# Sequence changes in a nanobody against a bacterial DUF302 domain-containing protein

Target, a bacterial DUF302 domain-containing protein: MNAEVFLAETQKSIPRFIKDLGKAMAMQGFMIHNEDRMEMVHHFGHHGVDLADGFDLHMVQVCAPKKSAQSLMKNLERAVLLPRYIVVFSKDGKTQVRMLQISDALVAQLVDDAEFPAQHVAVCESLVLAIKEAL

Starting nanobody, numbered sequentially like the target: QVQLQESGGGLVQAGGSLRLSCAASGTTVSEKIMGWYRQAPGKQREWVAGITTSGGTNYADFVKGRFTISRDNAKNTVFLQMNSLKPEDTAVYYCNRIAPFGDDTSDPWGKGTQVTVSS

Co-folded model of the target and the binder:
């Protein structure tokens, strides 16, 4: 497959999981960029949208600003694949974790850059390790 | 401690072939995204080829179709098969893991192996 979704779940509450995820991400060289804006209930509410009770979608934006800037200085076309989200929400009584994983082959089709595909997969693998540590 | 030992270089005529080896200790190559790099005199080290943990391979345009990266997980070794060699391929060749953003890896560089291609 050229793309798939990493799936995981935990008994931890969303706030506890995200706290632990932030620590695990830091050990892999990443941080949460949107800590004050990850709760999508607040984002949609700002735009006047009524949401069902219990809507708790969190969009955790991953960043590594200095390293991302160095990568982009080599090729700005990489930018379409540098924004990364770890998706967190409740389902069936458990905290659900989702992250898009794109293969090096698909990256090579999307971005004209011979070096970037392996680097992109390395980012995904580091984030999987951080998620697993936080579960 | 991670140690990387490159070998298999030498002097070869243009059009010839060489197979480079990268023996690793203190790390498991099957769990890392591994790459080959080269550095010609007076130039910066440049990426040549990469192999992902799932076995996907990628190559710099200047070697595409001529070089093949592979690994033997039982020997904890990464290889670079170099065919149709050109004088422009003359360089010291190194292996290392590929960092997530292409920044310097924390793993030390080996001494490299010299490849010299004569016309």
């Amino acid at each position: 497959m050229n793309a798939e979704v990493f799936l995981a779940e935990t008994q931890k509450s969303i706030p506890r999981f995200i706290k632990d995820l932030g620590k695990a991400m830091a050990m892999q060289g990443f941080m949460i960029h949107n800590e004050d804006r990850m709760e999508m209930v607040h984002h949609f509410g700002h735009h006047g949208v009524d949401l069902a009770d219990g809507f708790d979608l969190h969009m955790v934006q991953v960043c590594a600003p200095k390293k991302s800037a160095q990568s982009l200085m080599k090729n700005l076309e990489r930018a379409v694949l540098l924004p990364r989200y770890i998706v967190v929400f409740s389902k069936d009584g458990k905290t659900q974790v989702r992250m898009l994983q794109i293969s090096d082959a698909l990256v090579a089709q999307l971005v004209d850059d011979a070096e970037f595909p392996a680097q992109h997969v390395a980012v995904c693998e580091s984030l999987v390790l951080a998620i697993k540590e936080a579960l | 401690q991670v140690q990387l030992q490159e070998s298999g270089g030498g002097l070869v005529q243009a059009g010839g072939s060489l197979r480079l080896s990268c023996a690793a200790s203190g790390t498991t190559v099957s769990e890392k995204i591994m790459g080959w790099y080269r550095q010609a005199p007076g130039k910066q080290r440049e990426w040549v080829a990469g192999i992902t943990t799932s076995g996907g391979t990628n190559y710099a345009d200047f070697v595409k179709g001529r070089f093949t990266i592979s690994r033997d997980n039982a020997k904890n070794t990464v290889f670079l098969q170099m065919n149709s060699l050109k004088p422009e391929d003359t360089a010291v060749y190194y292996c290392n893991r590929i960092a997530p953003f292409g920044d310097d890896t924390s793993d030390p560089w080996g001494k490299g192996t010299q490849v010299t291609v004569s016309s």

Every structure and binding outcome described here is computed, and none is measured.

## F101T

Binder Phe101, in CDR3, becomes threonine. Its original contacts are unknown because the starting design, the first incumbent, cannot be placed reliably on the target. Once the F101T mutant is adopted, the binder is predicted to bind more loosely. Its placement is also uncertain, so no contact explains the loss.

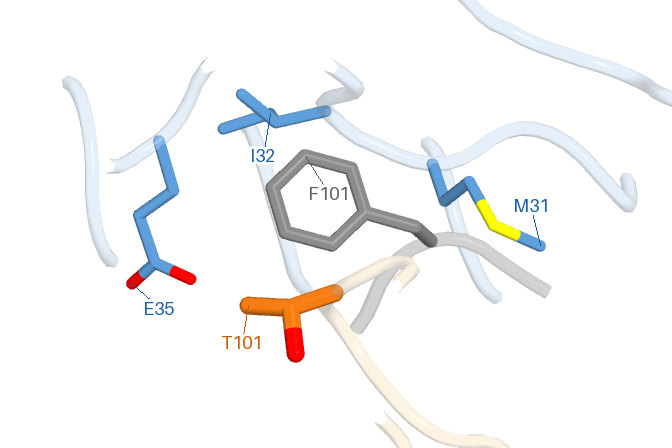
F101T with target Met31, Ile32 and Glu35, the old binder overlaid on the new pose (old side chain gray, new orange, target residues blue). Dashes in these pictures mark polar contacts in a single prediction; only those that persist from model to model count as bonds in the text.

## F101R

The same binder phenylalanine becomes a flexible, positively charged arginine. Once F101R is made, the binder is expected to grip the target more loosely than the incumbent does. No dependable pose emerges, although both results suggest a preference for the aromatic ring.

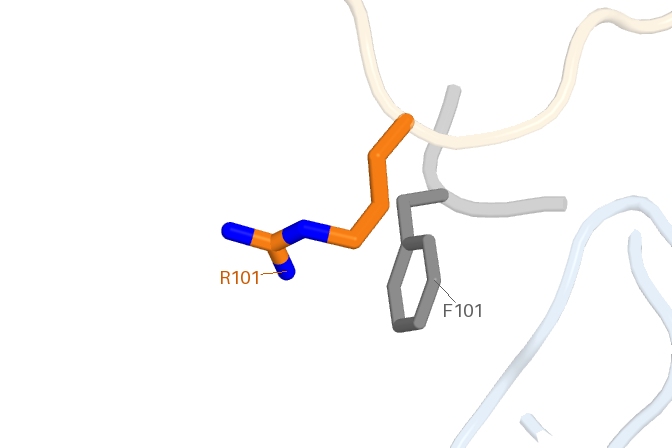
F101R, with no target residue near enough to be drawn.

## T53S

Binder Thr53, in CDR2 and without established contacts, loses a methyl group but keeps its hydroxyl. Following T53S, this binder is predicted to bind less tightly. The pose remains unresolved, leaving the cause open.

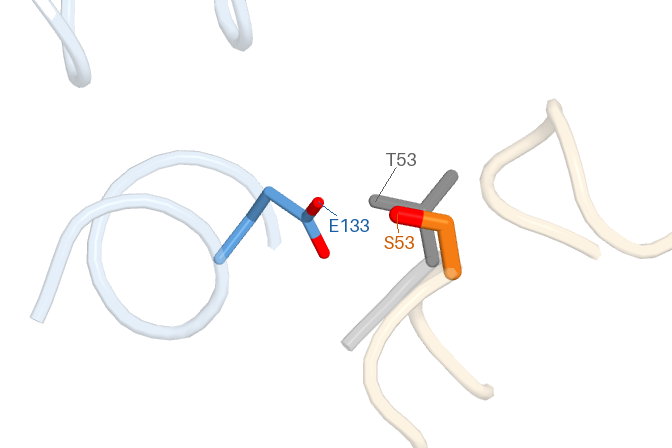
T53S with target Glu133, the old binder overlaid on the new pose.

## P100T

Binder Pro100, in CDR3 and likewise without known partners, becomes threonine. With this mutant, the modelled binding is looser. There is still no trustworthy pose, but removing proline's ring may leave the loop too flexible.

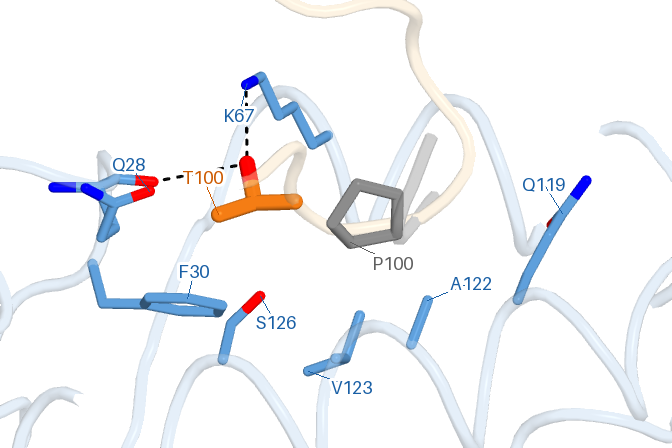
P100T near target Phe30, Gln119, Ala122 and Val123.

## T52V and D103E

Binder Thr52 in CDR2 becomes valine, and Asp103 in CDR3 becomes glutamate; neither has defined contacts beforehand. Once both changes are made, the binder is predicted to grip more tightly, and this mutant becomes the incumbent.

A credible pose now appears. Val52 rests against target Asp104, Ala118 and Val121, while Glu103 lies against target Lys67 and forms a salt bridge with it. Trading a hydroxyl for a methyl plausibly suits the nonpolar Ala118 and Val121, but this comparison cannot divide the credit between the changes.

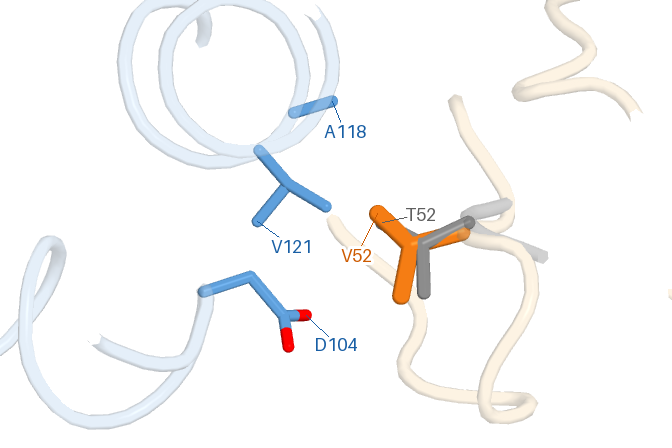
T52V with target Asp104, Ala118 and Val121.

## N58D

Binder Asn58, in CDR2, hydrogen-bonds to target Asp104 and is changed to aspartate. Following N58D, the binder is expected to bind far less tightly. The pose becomes unreliable, probably because a hydrogen-bond donor gives way to a negative charge facing another carboxylate.

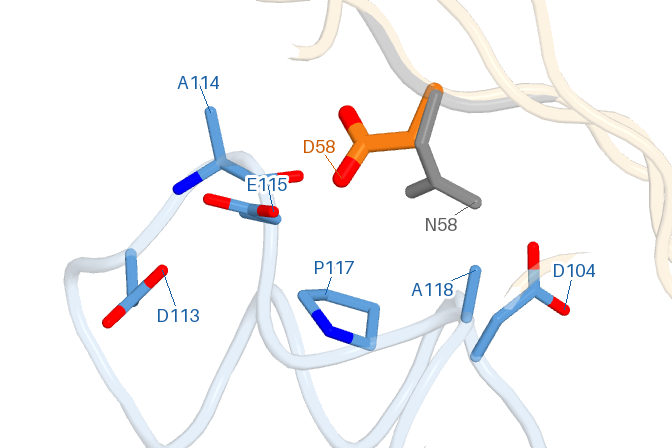
N58D overlaid on the incumbent's pose, near target Asp104, Glu115 and Pro117.

## Y59M and E103D

Binder Tyr59, in CDR2, grazes target Ala114 and becomes methionine, while Glu103, the partner of target Lys67, returns to aspartate. With this mutant adopted, predicted binding is much looser. The binder no longer has a clear placement, and the pair alone cannot show which change is responsible.

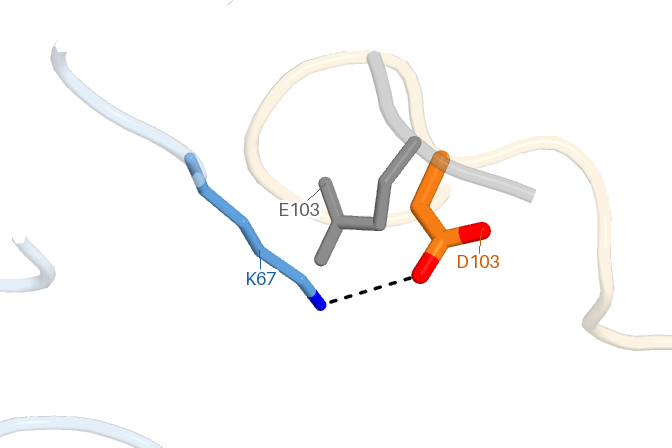
E103D with target Lys67.

## N58A

Binder Asn58, hydrogen-bonded to target Asp104, is shortened to alanine. Once N58A is made, the modelled grip is far looser than the incumbent's. The pose again becomes uncertain. Alanine introduces no charge, so losing the hydrogen bond may itself be costly, apart from any repulsion.

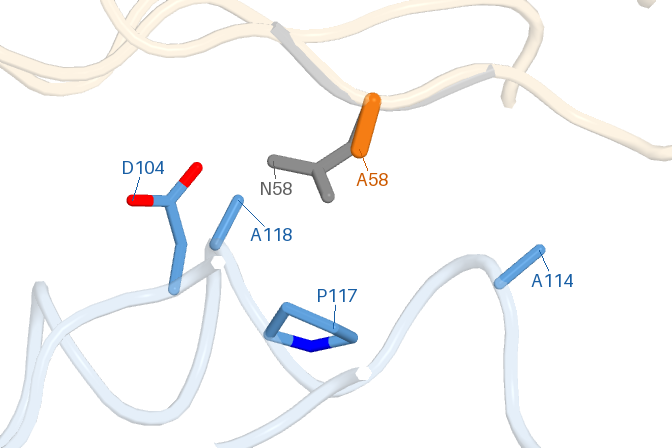
N58A overlaid on the incumbent's pose, near target Asp104, Pro117 and Ala118.

## F101L

In the incumbent, binder Phe101 nestles among target Phe30, Ala64, Lys67, Ser68 and Val123. Following its change to leucine, the binder is predicted to bind far less tightly. No reliable pose survives. Leucine is hydrophobic too, so this site seems to need the size and flat face of the ring.

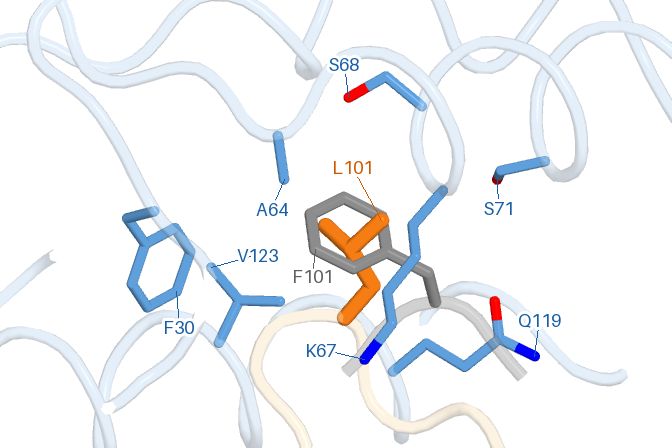
F101L among target Phe30, Ala64, Lys67, Ser68 and Val123.

## T57M and P100F

Binder Thr57, in CDR2, brushes target Asp104 and becomes methionine; Pro100, which lies against target Ala122 and Val123, becomes phenylalanine. Once this mutant is adopted, the binder is expected to bind much more loosely. Its placement is unresolved. Either larger side chain could crowd the interface, and their effects cannot be separated.

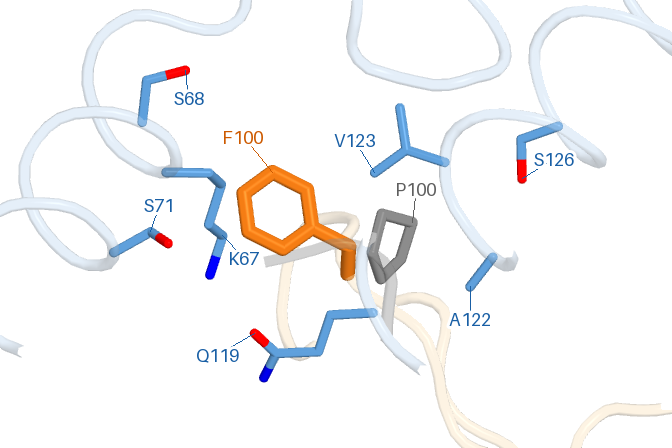
P100F near target Gln119, Ala122, Val123 and Ser126.

## Y59H and F101L

Binder Tyr59, at the margin of target Ala114, becomes histidine, and Phe101, set between target Phe30 and Val123, becomes leucine. With both changes made, the predicted grip is far looser than the incumbent's. The model finds no convincing pose. F101L does this alone, so little is learned about histidine at position 59.

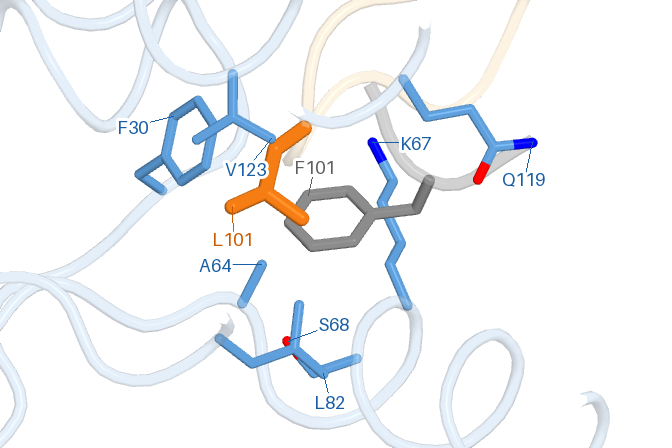
F101L overlaid on the incumbent's pose, near target Phe30, Leu82 and Val123.

## P100L

Binder Pro100, against target Ala122 and Val123, becomes leucine. Following P100L, this binder is predicted to bind far less tightly. The pose loses definition. Since polar threonine and nonpolar leucine both fare worse, proline probably contributes a compact shape and a backbone constraint that neither supplies.

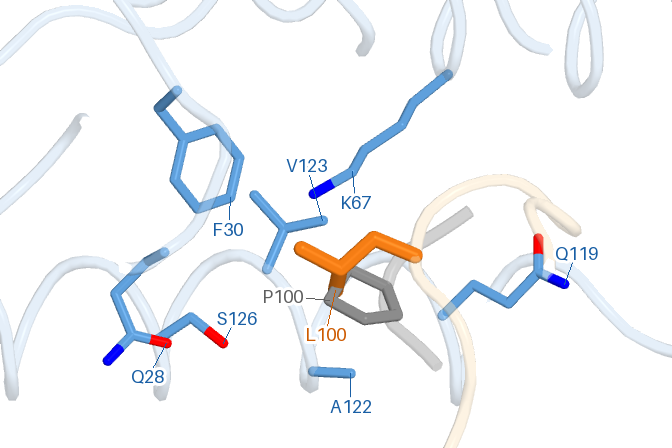
P100L near target Gln119, Ala122 and Val123.

## G56A

Binder Gly56, in CDR2, makes only glancing contact with target Asp104 and gains a methyl group. Once the G56A mutant is adopted, computed binding is much looser. The pose is no longer dependable. So slight a contact hardly explains this; the loop may need a backbone conformation that glycine adopts more readily.

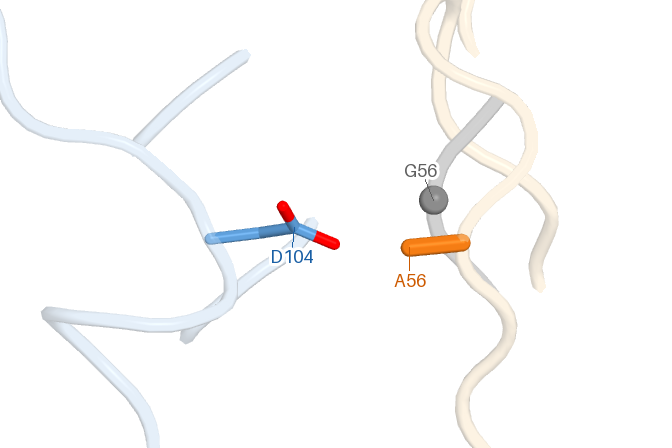
G56A with target Asp104.

## I33V

Binder Ile33, in CDR1, lies against target Val121, Ala122 and Glu125 and is shortened to valine. Once I33V is made, the binder is expected to grip more tightly, and the mutant becomes the incumbent.

Val33 keeps target Val121 and Ala122 but exchanges Glu125 for Ala118. The smaller side chain appears to fit the nonpolar face of this helix better, away from the charged glutamate.

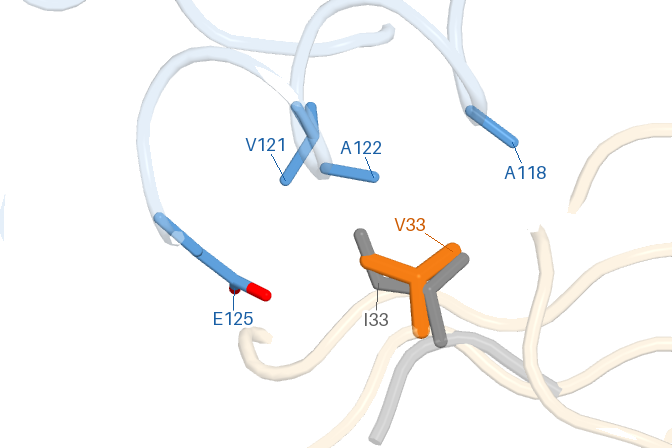
I33V with target Ala118, Val121, Ala122 and Glu125.

## F101Q

Binder Phe101, still among target Phe30, Ala64, Lys67, Ser68 and Val123, becomes glutamine. Following F101Q, the binder is predicted to bind far less tightly.

Gln101 retains only target Phe30 and Lys67, and binder Ile98 also loses its contact with target Ala118. A narrow polar side chain presumably underfills the site and unsettles the neighboring loop. The ring has now outperformed small, charged, aliphatic and amide replacements.

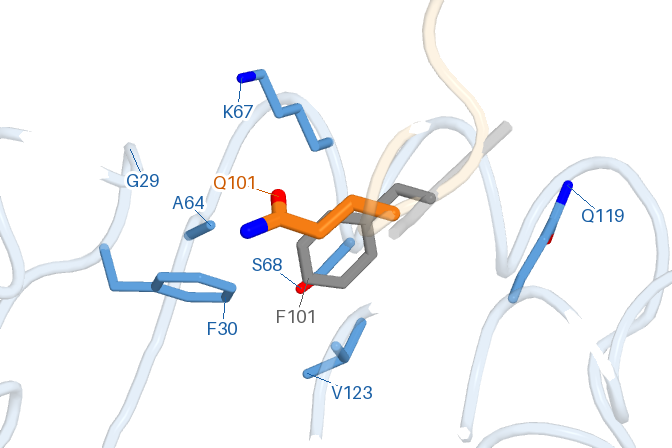
F101Q among target Phe30, Ala64, Lys67, Ser68 and Val123.

## E103D

Binder Glu103, salt-bridged to target Lys67, becomes aspartate, this time alone. With this mutant adopted, the binder is predicted to bind about as before, and the incumbent keeps Glu103.

Asp103 preserves both the packing and the salt bridge, so either acid seems able to reach the flexible lysine. This points to T52V as the source of the earlier paired gain, and to Y59M as the source of the loss it shared with E103D. Both inferences are tentative, because the binder has since acquired Val33.

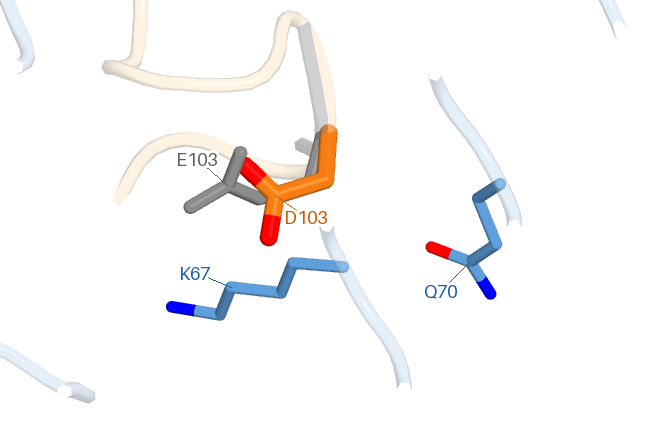
E103D with target Lys67 and Gln70.

## N58H

Binder Asn58, hydrogen-bonded to target Asp104, becomes histidine. Once N58H is made, the modelled grip is tighter than the incumbent's, and the mutant takes its place.

His58 keeps the hydrogen bond and adds packing against target Asp104 and Pro117. The imidazole ring can donate a hydrogen bond, which the aspartate and alanine side chains cannot, and it probably improves on asparagine by covering more surface.

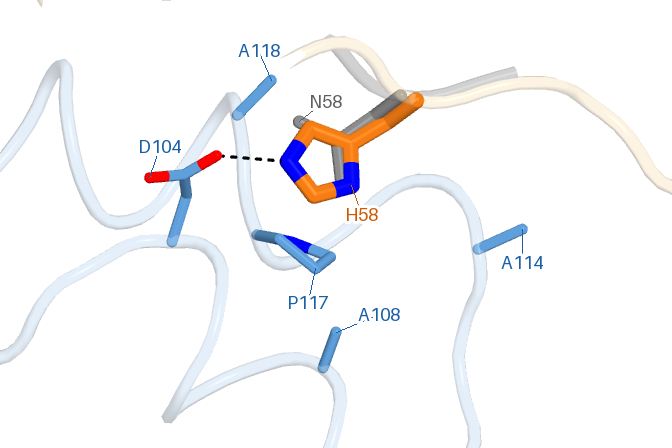
N58H with target Asp104, Pro117 and Ala118.

## G102S

Binder Gly102, in CDR3, lightly touches target Gln119 and becomes serine. Following G102S, this binder is expected to bind far less tightly. Ser102 makes no persistent target contact. That small loss is an unlikely explanation; glycine may instead permit the turn that positions binder Phe101 and Glu103.

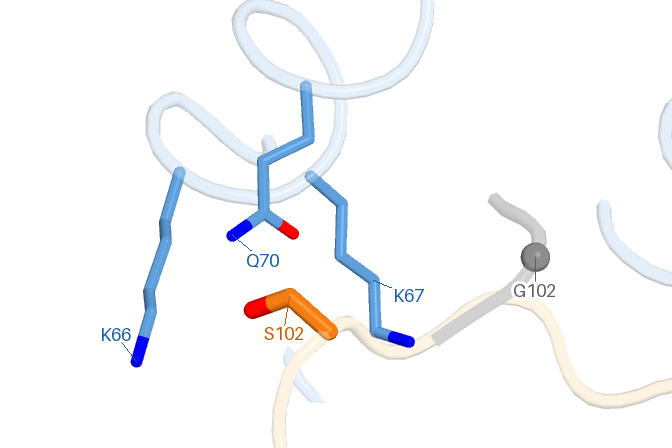
G102S near target Lys66, Lys67 and Gln70, the old binder overlaid on the new pose.

## What the target wants from a binder

The best design carries I33V, T52V, N58H and D103E. It is predicted to bind far more tightly than the start, although its modelled interface is only moderately certain.

Final sequence: QVQLQESGGGLVQAGGSLRLSCAASGTTVSEKVMGWYRQAPGKQREWVAGIVTSGGTHYADFVKGRFTISRDNAKNTVFLQMNSLKPEDTAVYYCNRIAPFGEDTSDPWGKGTQVTVSS

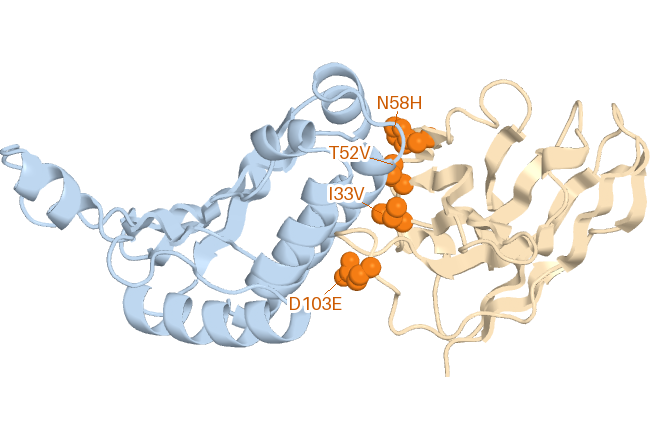
The final complex, with the target pale blue, the binder pale orange and side chains that differ from the start as orange spheres.

The predictions favor compact nonpolar side chains along the target helix bearing Ala118, Val121, Ala122 and Val123: valine at binder positions 33 and 52, and proline at 100. They favor phenylalanine at 101, in the site around target Phe30 and Val123. Target Asp104 is best served by a hydrogen-bond donor at 58, preferably histidine, and target Lys67 pairs with either acid at 103.

Binder Thr53 completes the polar contacts with a hydrogen bond to target Glu125. Binder Ile98 meets target Ala118 and Gln119, and framework Trp47 meets target Ala114 and Glu115, though neither binder position was varied.

The predictions argue against an acid or alanine at 58, nonaromatic residues at 101, replacing Pro100, and adding side chains at Gly56 or Gly102. More tentatively, they favor keeping Thr53 and Tyr59.